Interviewer: What is the target, and where does the binder sit on it?

Designer: The target is a phosphate ABC transporter substrate-binding protein from Deefgea. The binder, a nanobody, sits against a helical stretch and the loop that follows it. All the structures and binding effects here are computed predictions, not measurements.

Interviewer: The target sequence is: MMKNSLLITLMALCINSANAELWVITNQQSNVSTLTPQQVSDVYLGRLLGNNTPLQPIEINSDELRRRFYFALTGKPLVKIDAYWARLQFAGQQKPPRRLADQTSVIKSISLNQDQIGFIEANSLPSNSGVKVVLKLE

The starting nanobody is: QVQLQESGGGLVQAGGSLRLSCAASGTVSSIKHMGWYRQAPGKERELVAGILGPDDTLYADSVKSRFTISRDNAKNTVYLQMNSLKPEDTAVYYCAALLRRDYRSPYWGQGTQVTVSS

Backbone model:
């Protein structure tokens, strides 16, 4: 009884942890099909892609997910990413990516906006969500 | 809500020094970064200094080596030590804070006047 219940609990926790890779998503109807890590990095650091249609980066309001995302994407710690944006914002040059409250909000916003890009944990993507995966990180 | 209160401005002769303070109150745990701006009459507001982390500061070229920004986390206060002041440093100095949740729109203090006479 206790051993089987512990295994079920551990399997549920392990499944959540093991399936916690990060996926970069866009609108289902977007002309973007796949992106490289460098292209995603350029978008999230406010740089132009080679096409003429800029993508609008969205973040989730979670320092843990942002830390994992930016480290997987750039190899830099989150404090350096935040300082990069603070410098640009203090200089009046660019605003950092917009943050939404949770992963459900990120998915919904992207499903309604063809020019948006975001990231989520893979296990948070429901079927028929109106978004598609363009890069798998981690 | 966050409130920022500047102090330490005033009239000083060229070559002199002043130390500005910006005390933060309210939900101070929401503050991520702080900095100082200034606006001289007839000019656009410009960045003076920013403190982005314990070892991460930035300065406008016009104030490098003369100004030092620092932070006392225990007092939730940011300082701007201004040495070797020049008449062109005359301006209203504003404290700014970037908040963790709403870092796209800075909070501003009311400003403190610094006047450097020749």
């Amino acid at each position: 009884m206790m051993k089987n219940s512990l295994l079920i609990t551990l399997m549920a926790l392990c499944i959540n942890s093991a399936n916690a890779e990060l996926w970069v998503i866009t609108n289902q109807q977007s002309n973007v099909s796949t992106l490289t890590p460098q292209q995603v990095s350029d978008v999230y650091l406010g740089r132009l892609l080679g096409n003429n249609t800029p993508l609008q980066p969205i973040e989730i309001n979670s320092d843990e997910l942002r830390r994992r995302f930016y480290f997987a994407l750039t190899g830099k710690p989150l404090v350096k990413i935040d300082a990069y944006w603070a410098r640009l914002q203090f200089a009046g040059q660019q605003k950092p990516p917009r943050r939404l409250a949770d992963q459900t909000s990120v998915i919904k916003s992207i499903s309604l906006n063809q020019d948006q890009i975001g990231f989520i944990e893979a296990n948070s993507l429901p079927s028929n969500s109106g978004v598609k995966v363009v890069l798998k990180l981690e | 809500q966050v409130q920022l209160q500047e102090s330490g401005g005033g009239l000083v002769q060229a070559g002199g020094s002043l130390r500005l303070s910006c005390a933060a109150s309210g939900t101070v745990s929401s503050i991520k970064h702080m900095g100082w701006y200034r606006q001289a009459p007839g000019k656009e507001r410009e960045l003076v200094a920013g403190i982005l982390g314990p070892d991460d500061t930035l300065y406008a070229d016009s104030v490098k080596s003369r100004f030092t920004i620092s932070r006392d986390n225990a007092k939730n206060t940011v300082y701007l030590q201004m040495n070797s002041l020049k008449p062109e440093d005359t301006a209203v100095y504003y404290c700014a804070a970037l908040l963790r949740r709403d870092y796209r729109s800075p909070y501003w203090g009311q400003g403190t006047q610094v006047t450097v006479s020749s």

How do they meet?

Designer: Binder residues H33, Y37, L47, L52 and L98 surround target F90. Binder K32 and D56 form salt bridges with target D82 and R87, respectively, while Y103 and R104 in the binder's CDR3 loop lie along target K95 to R99.

Interviewer: With that as the baseline, the first mutant has H to Y at position 33, G to F at position 50 and L to Q at position 58. What happens?

Designer: Originally, H33 touches target A86 and F90, G50 has no stable partner, and L58 rests on target R87. The trio is predicted to stabilize the complex greatly and becomes the baseline. Y33 keeps both contacts, F50 packs against target R87 and F90, and Q58 only grazes R87, which loses its hydrogen bond with binder T57. The new phenylalanine ring probably fills space left by glycine, though no single edit can take the credit.

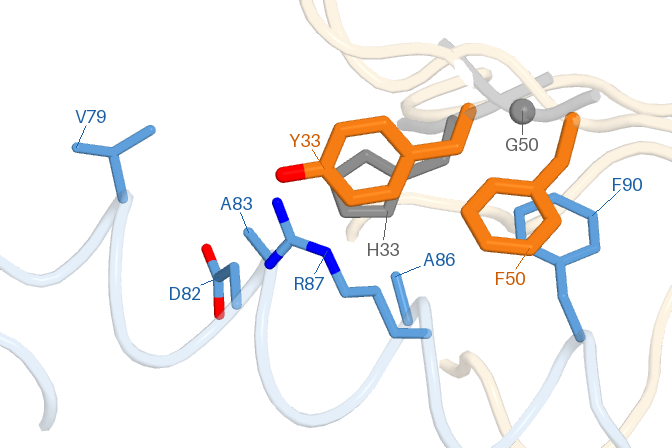
H to Y at position 33 and G to F at position 50 are shown near target A86, R87 and F90, with old side chains gray, new ones orange and target residues blue. Only one of the repeated predictions is pictured each time, with dashes for its possible hydrogen bonds; only those that persist from model to model count as bonds in the text.

Interviewer: What about L to I at position 98?

Designer: L98, in CDR3, lies against target A86, Q89 and F90. The edit is predicted to destabilize the complex strongly. Isoleucine touches the same three residues, but binder R100 and R104 each lose a backbone hydrogen bond while Y103 gains others. Branching nearer the backbone may disturb CDR3 in this setting, although the contacts leave the cause unclear.

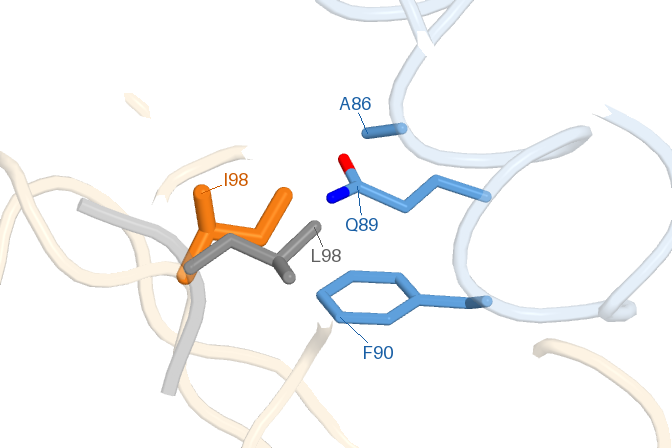
L to I at position 98 is shown with target A86, Q89 and F90.

Interviewer: And R to S at position 101?

Designer: This CDR3 arginine leans on target N61. Predicted stability is essentially unchanged, so the baseline keeps R101. Serine only brushes target N61 and R99, suggesting that the long side chain contributes little.

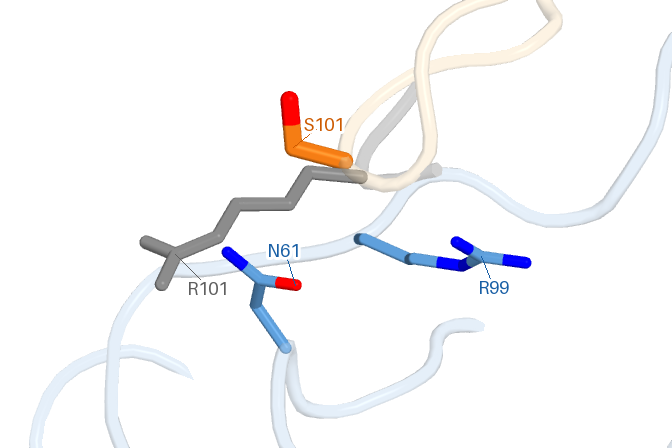
R to S at position 101 appears beside target N61 and R99.

Interviewer: How does a mutant fare with Y to W at position 33, D to G at position 102 and P to V at position 106?

Designer: Y33 contacts target A86 and F90. In CDR3, D102 has no lasting contact and P106 skims target Q89. A large destabilization is predicted, and the nanobody cannot be placed reliably. Tryptophan might crowd the helix, or glycine loosen CDR3, but the effects cannot be separated.

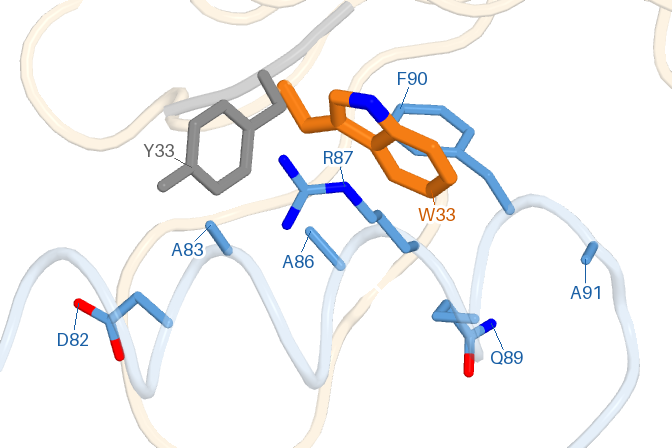
Y to W at position 33 is overlaid on the baseline pose near target A86 and F90.

Interviewer: Suppose we combine Y to H at position 33, D to E at position 56 and L to V at position 98.

Designer: Y33 and L98 share target A86 and F90, and D56 in CDR2 pairs with target R87. This mutant is also predicted to destabilize the complex severely, with no dependable binding arrangement. Two smaller side chains may leave F90 poorly covered, and glutamate's extra length may not suit the salt bridge.

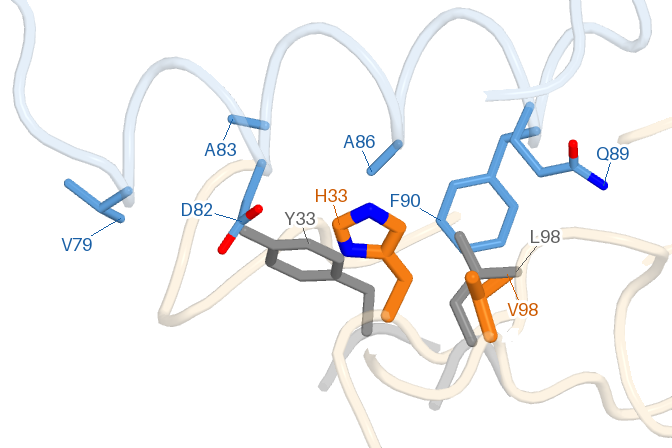
Y to H at position 33 and L to V at position 98 are overlaid on the baseline pose near target A86, Q89 and F90.

Interviewer: What of Y to H at position 33, F to G at position 50 and L to I at position 98?

Designer: All three existing side chains touch target F90. The prediction is a much less stable complex. The nanobody shifts, G50 makes no steady contact, H33 retains only target F90, and I98 reaches A86 and F90. Binder K32 gains a salt bridge with target D82 but also approaches the like charges of target R66 and R99. Thinner packing and repulsion could both contribute.

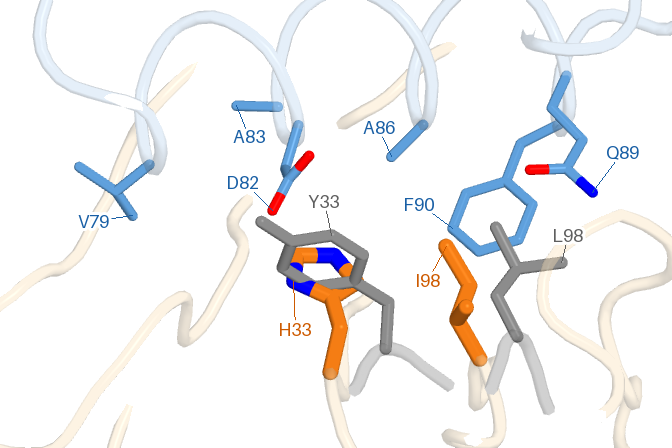
L to I at position 98 and Y to H at position 33 are drawn with target A86, Q89 and F90.

Interviewer: What does L to M at position 98 do alone?

Designer: It replaces the leucine against target A86, Q89 and F90, and is predicted to destabilize the complex sharply. No trustworthy pose emerges, so it is only a guess that the longer, more flexible chain fits less snugly.

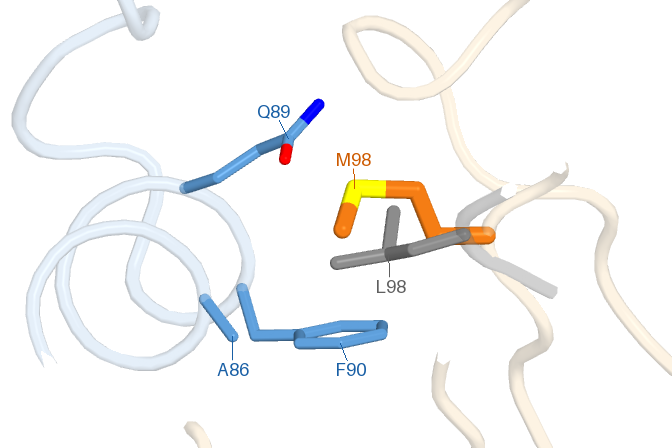
L to M at position 98 is shown beside target A86, Q89 and F90.

Interviewer: And Y to K at position 33?

Designer: The CDR1 tyrosine covers target A86 and F90. With lysine, the complex is predicted to be heavily destabilized, and its geometry is uncertain. A flexible, charged chain is probably a poor substitute for a broad ring on this nonpolar patch.

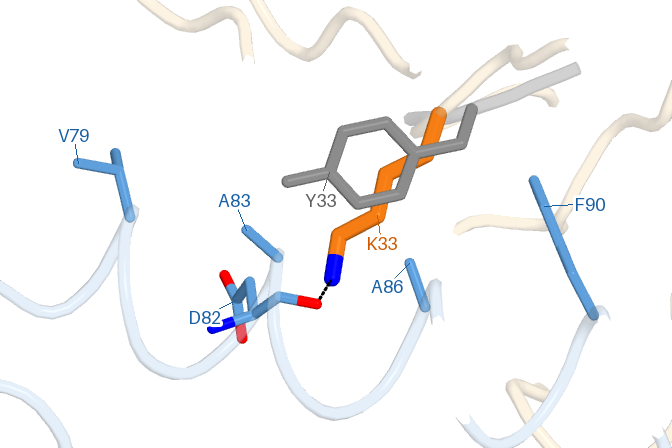
Y to K at position 33 appears with target D82, A86 and F90.

Interviewer: How about P to L at position 106?

Designer: Proline makes only glancing contact with target Q89. Leucine is predicted to stabilize the complex and joins the baseline. It reaches target F90, and that added hydrophobic packing seems to outweigh two losses: binder Y103's contact with target A86, and binder R104's backbone hydrogen bond to target K95.

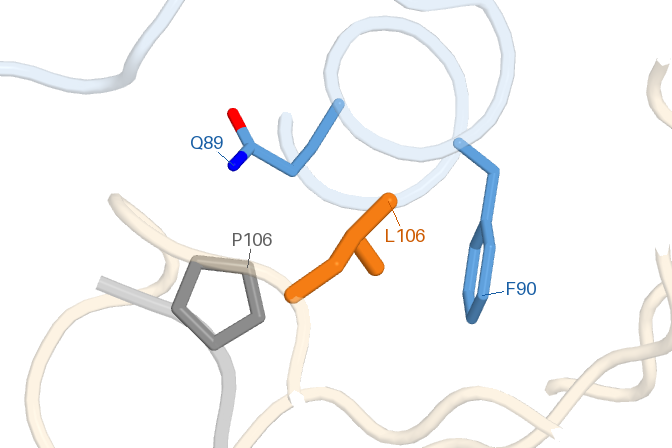
P to L at position 106 is shown with target Q89 and F90.

Interviewer: What follows from L to Y at position 106?

Designer: L106 sits against target F90. Tyrosine is predicted to destabilize the complex greatly, so leucine stays. Y106 touches target Q89 and F90 and hydrogen bonds to the Q89 backbone, so the contacts do not explain the loss. The ring may be too bulky to settle comfortably.

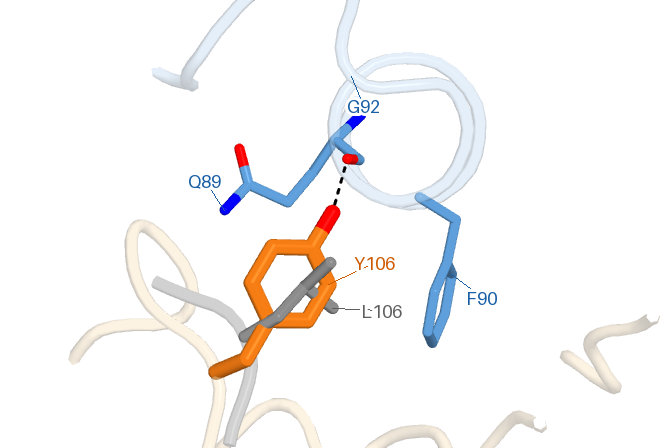
L to Y at position 106 is drawn near target Q89, F90 and G92.

Interviewer: Consider L to M at position 98, D to N at position 102 and L to I at position 106.

Designer: Both leucines contact target F90, L98 also meets A86 and Q89, and D102 grazes target R99. Together the edits are predicted to destabilize the complex. M98 and I106 keep the same partners, while N102 has no steady one. Side-chain shape may be responsible, but no edit is isolated.

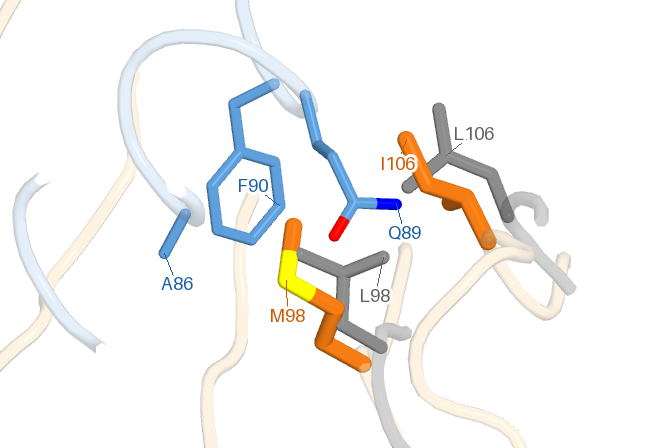
L to M at position 98 and L to I at position 106 appear with target A86, Q89 and F90.

Interviewer: What does R to S at position 101 do on this baseline?

Designer: Here R101 has a backbone hydrogen bond to target R99. The edit is predicted to leave stability about the same and is not carried forward. Serine has no persistent contact, again suggesting that this position matters little.

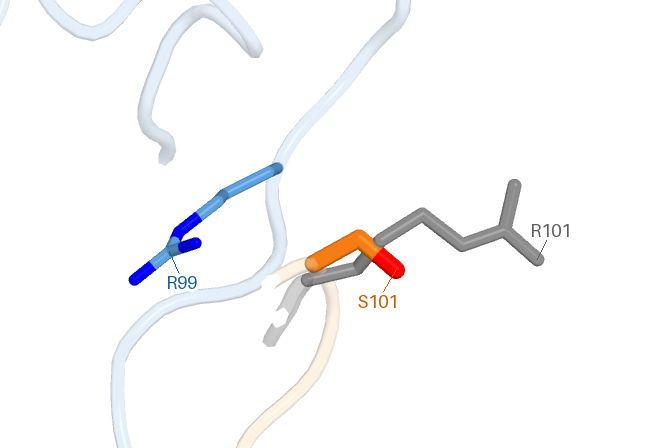
R to S at position 101 is shown beside target R99.

Interviewer: And L to I at position 98 on this baseline?

Designer: L98 still rests on target A86, Q89 and F90. This time isoleucine is predicted to stabilize the complex, and it enters the baseline. Its partners are unchanged, so contacts alone do not explain the reversal. The only sequence difference from the earlier single mutant is leucine instead of proline at binder position 106. Since I98 and L106 both touch target F90, the best shape at one position plausibly depends on the other.

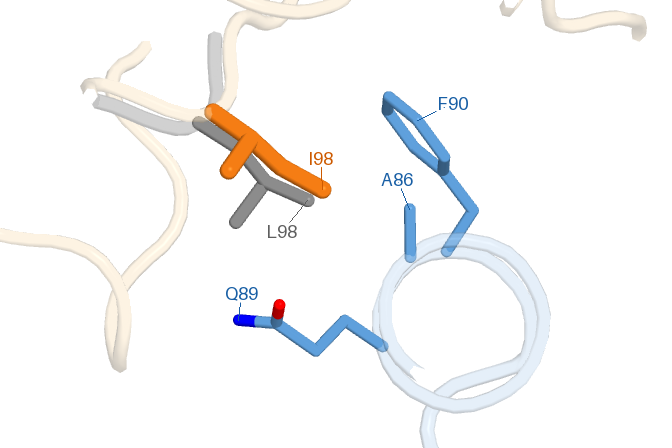
L to I at position 98 is drawn against target A86, Q89 and F90.

Interviewer: What happens with Y to V at position 33?

Designer: The tyrosine lies on target A86 and F90, and replacing it is predicted to destabilize the complex badly. Valine touches both, and binder A96 gains contact with F90, but binder L52 loses target R87 and F90. The large ring may help hold the neighbouring packing in place.

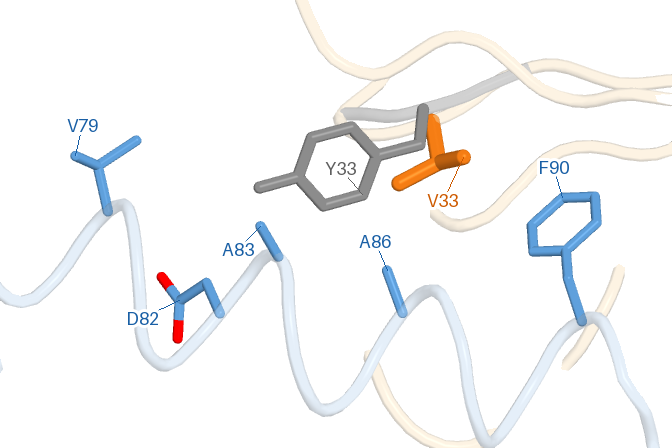
Y to V at position 33 appears near target A86 and F90.

Interviewer: Take F to L at position 50, D to W at position 56 and R to S at position 104. What is the outcome?

Designer: F50 contacts target R87 and F90, and D56 pairs with R87. R104 lies along target K95, P96 and R98, hydrogen bonding to the P96 backbone. The combination is predicted to destabilize the complex greatly, leaving no reliable pose. It removes a ring, a salt bridge and a long loop-contacting side chain at once, and any of these could matter.

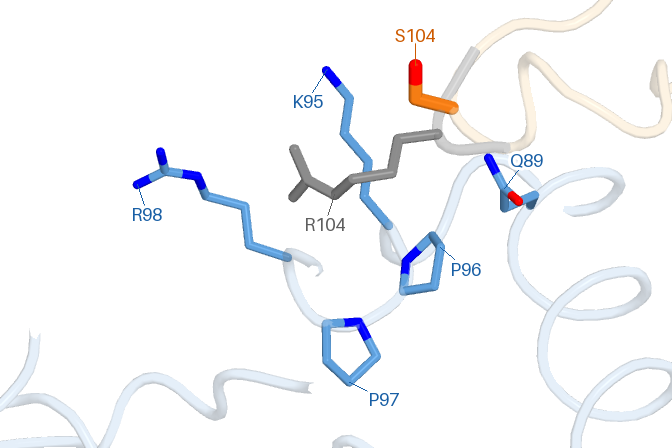
R to S at position 104 is shown with target K95, P96 and R98.

Interviewer: Which design comes out best overall?

Designer: The one carrying H to Y at position 33, G to F at position 50, L to Q at position 58, L to I at position 98 and P to L at position 106. Its complex is predicted to be far more stable than the starting one, with a confidently modelled interface.

Its sequence is: QVQLQESGGGLVQAGGSLRLSCAASGTVSSIKYMGWYRQAPGKERELVAFILGPDDTQYADSVKSRFTISRDNAKNTVYLQMNSLKPEDTAVYYCAAILRRDYRSLYWGQGTQVTVSS

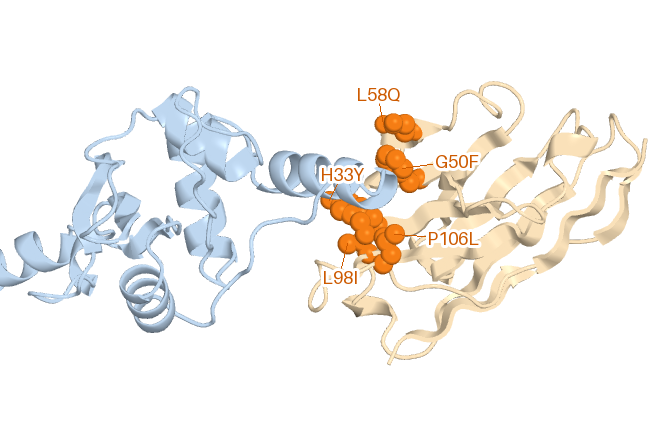
The whole final complex is shown with the target pale blue, the binder pale orange and the side chains that differ from the start as orange spheres.

Interviewer: So what does this target want from a binder?

Designer: The predictions favor a close hydrophobic enclosure of target F90 and nearby A86, built from the binder's aromatic Y33, Y37 and F50 and aliphatic L47, L52, I98 and L106. Beside it, binder K32 and D56 offer opposite charges to target D82 and R87, while binder Y103 and R104 hold the target loop through packing and backbone hydrogen bonds. Binder position 101 accepts either arginine or serine.

In the binder, the predictions argue against lysine or valine at position 33, methionine at 98 and tyrosine at 106. They favor choosing positions 98 and 106 together, with isoleucine at 98 preferred alongside leucine at 106 and avoided alongside proline.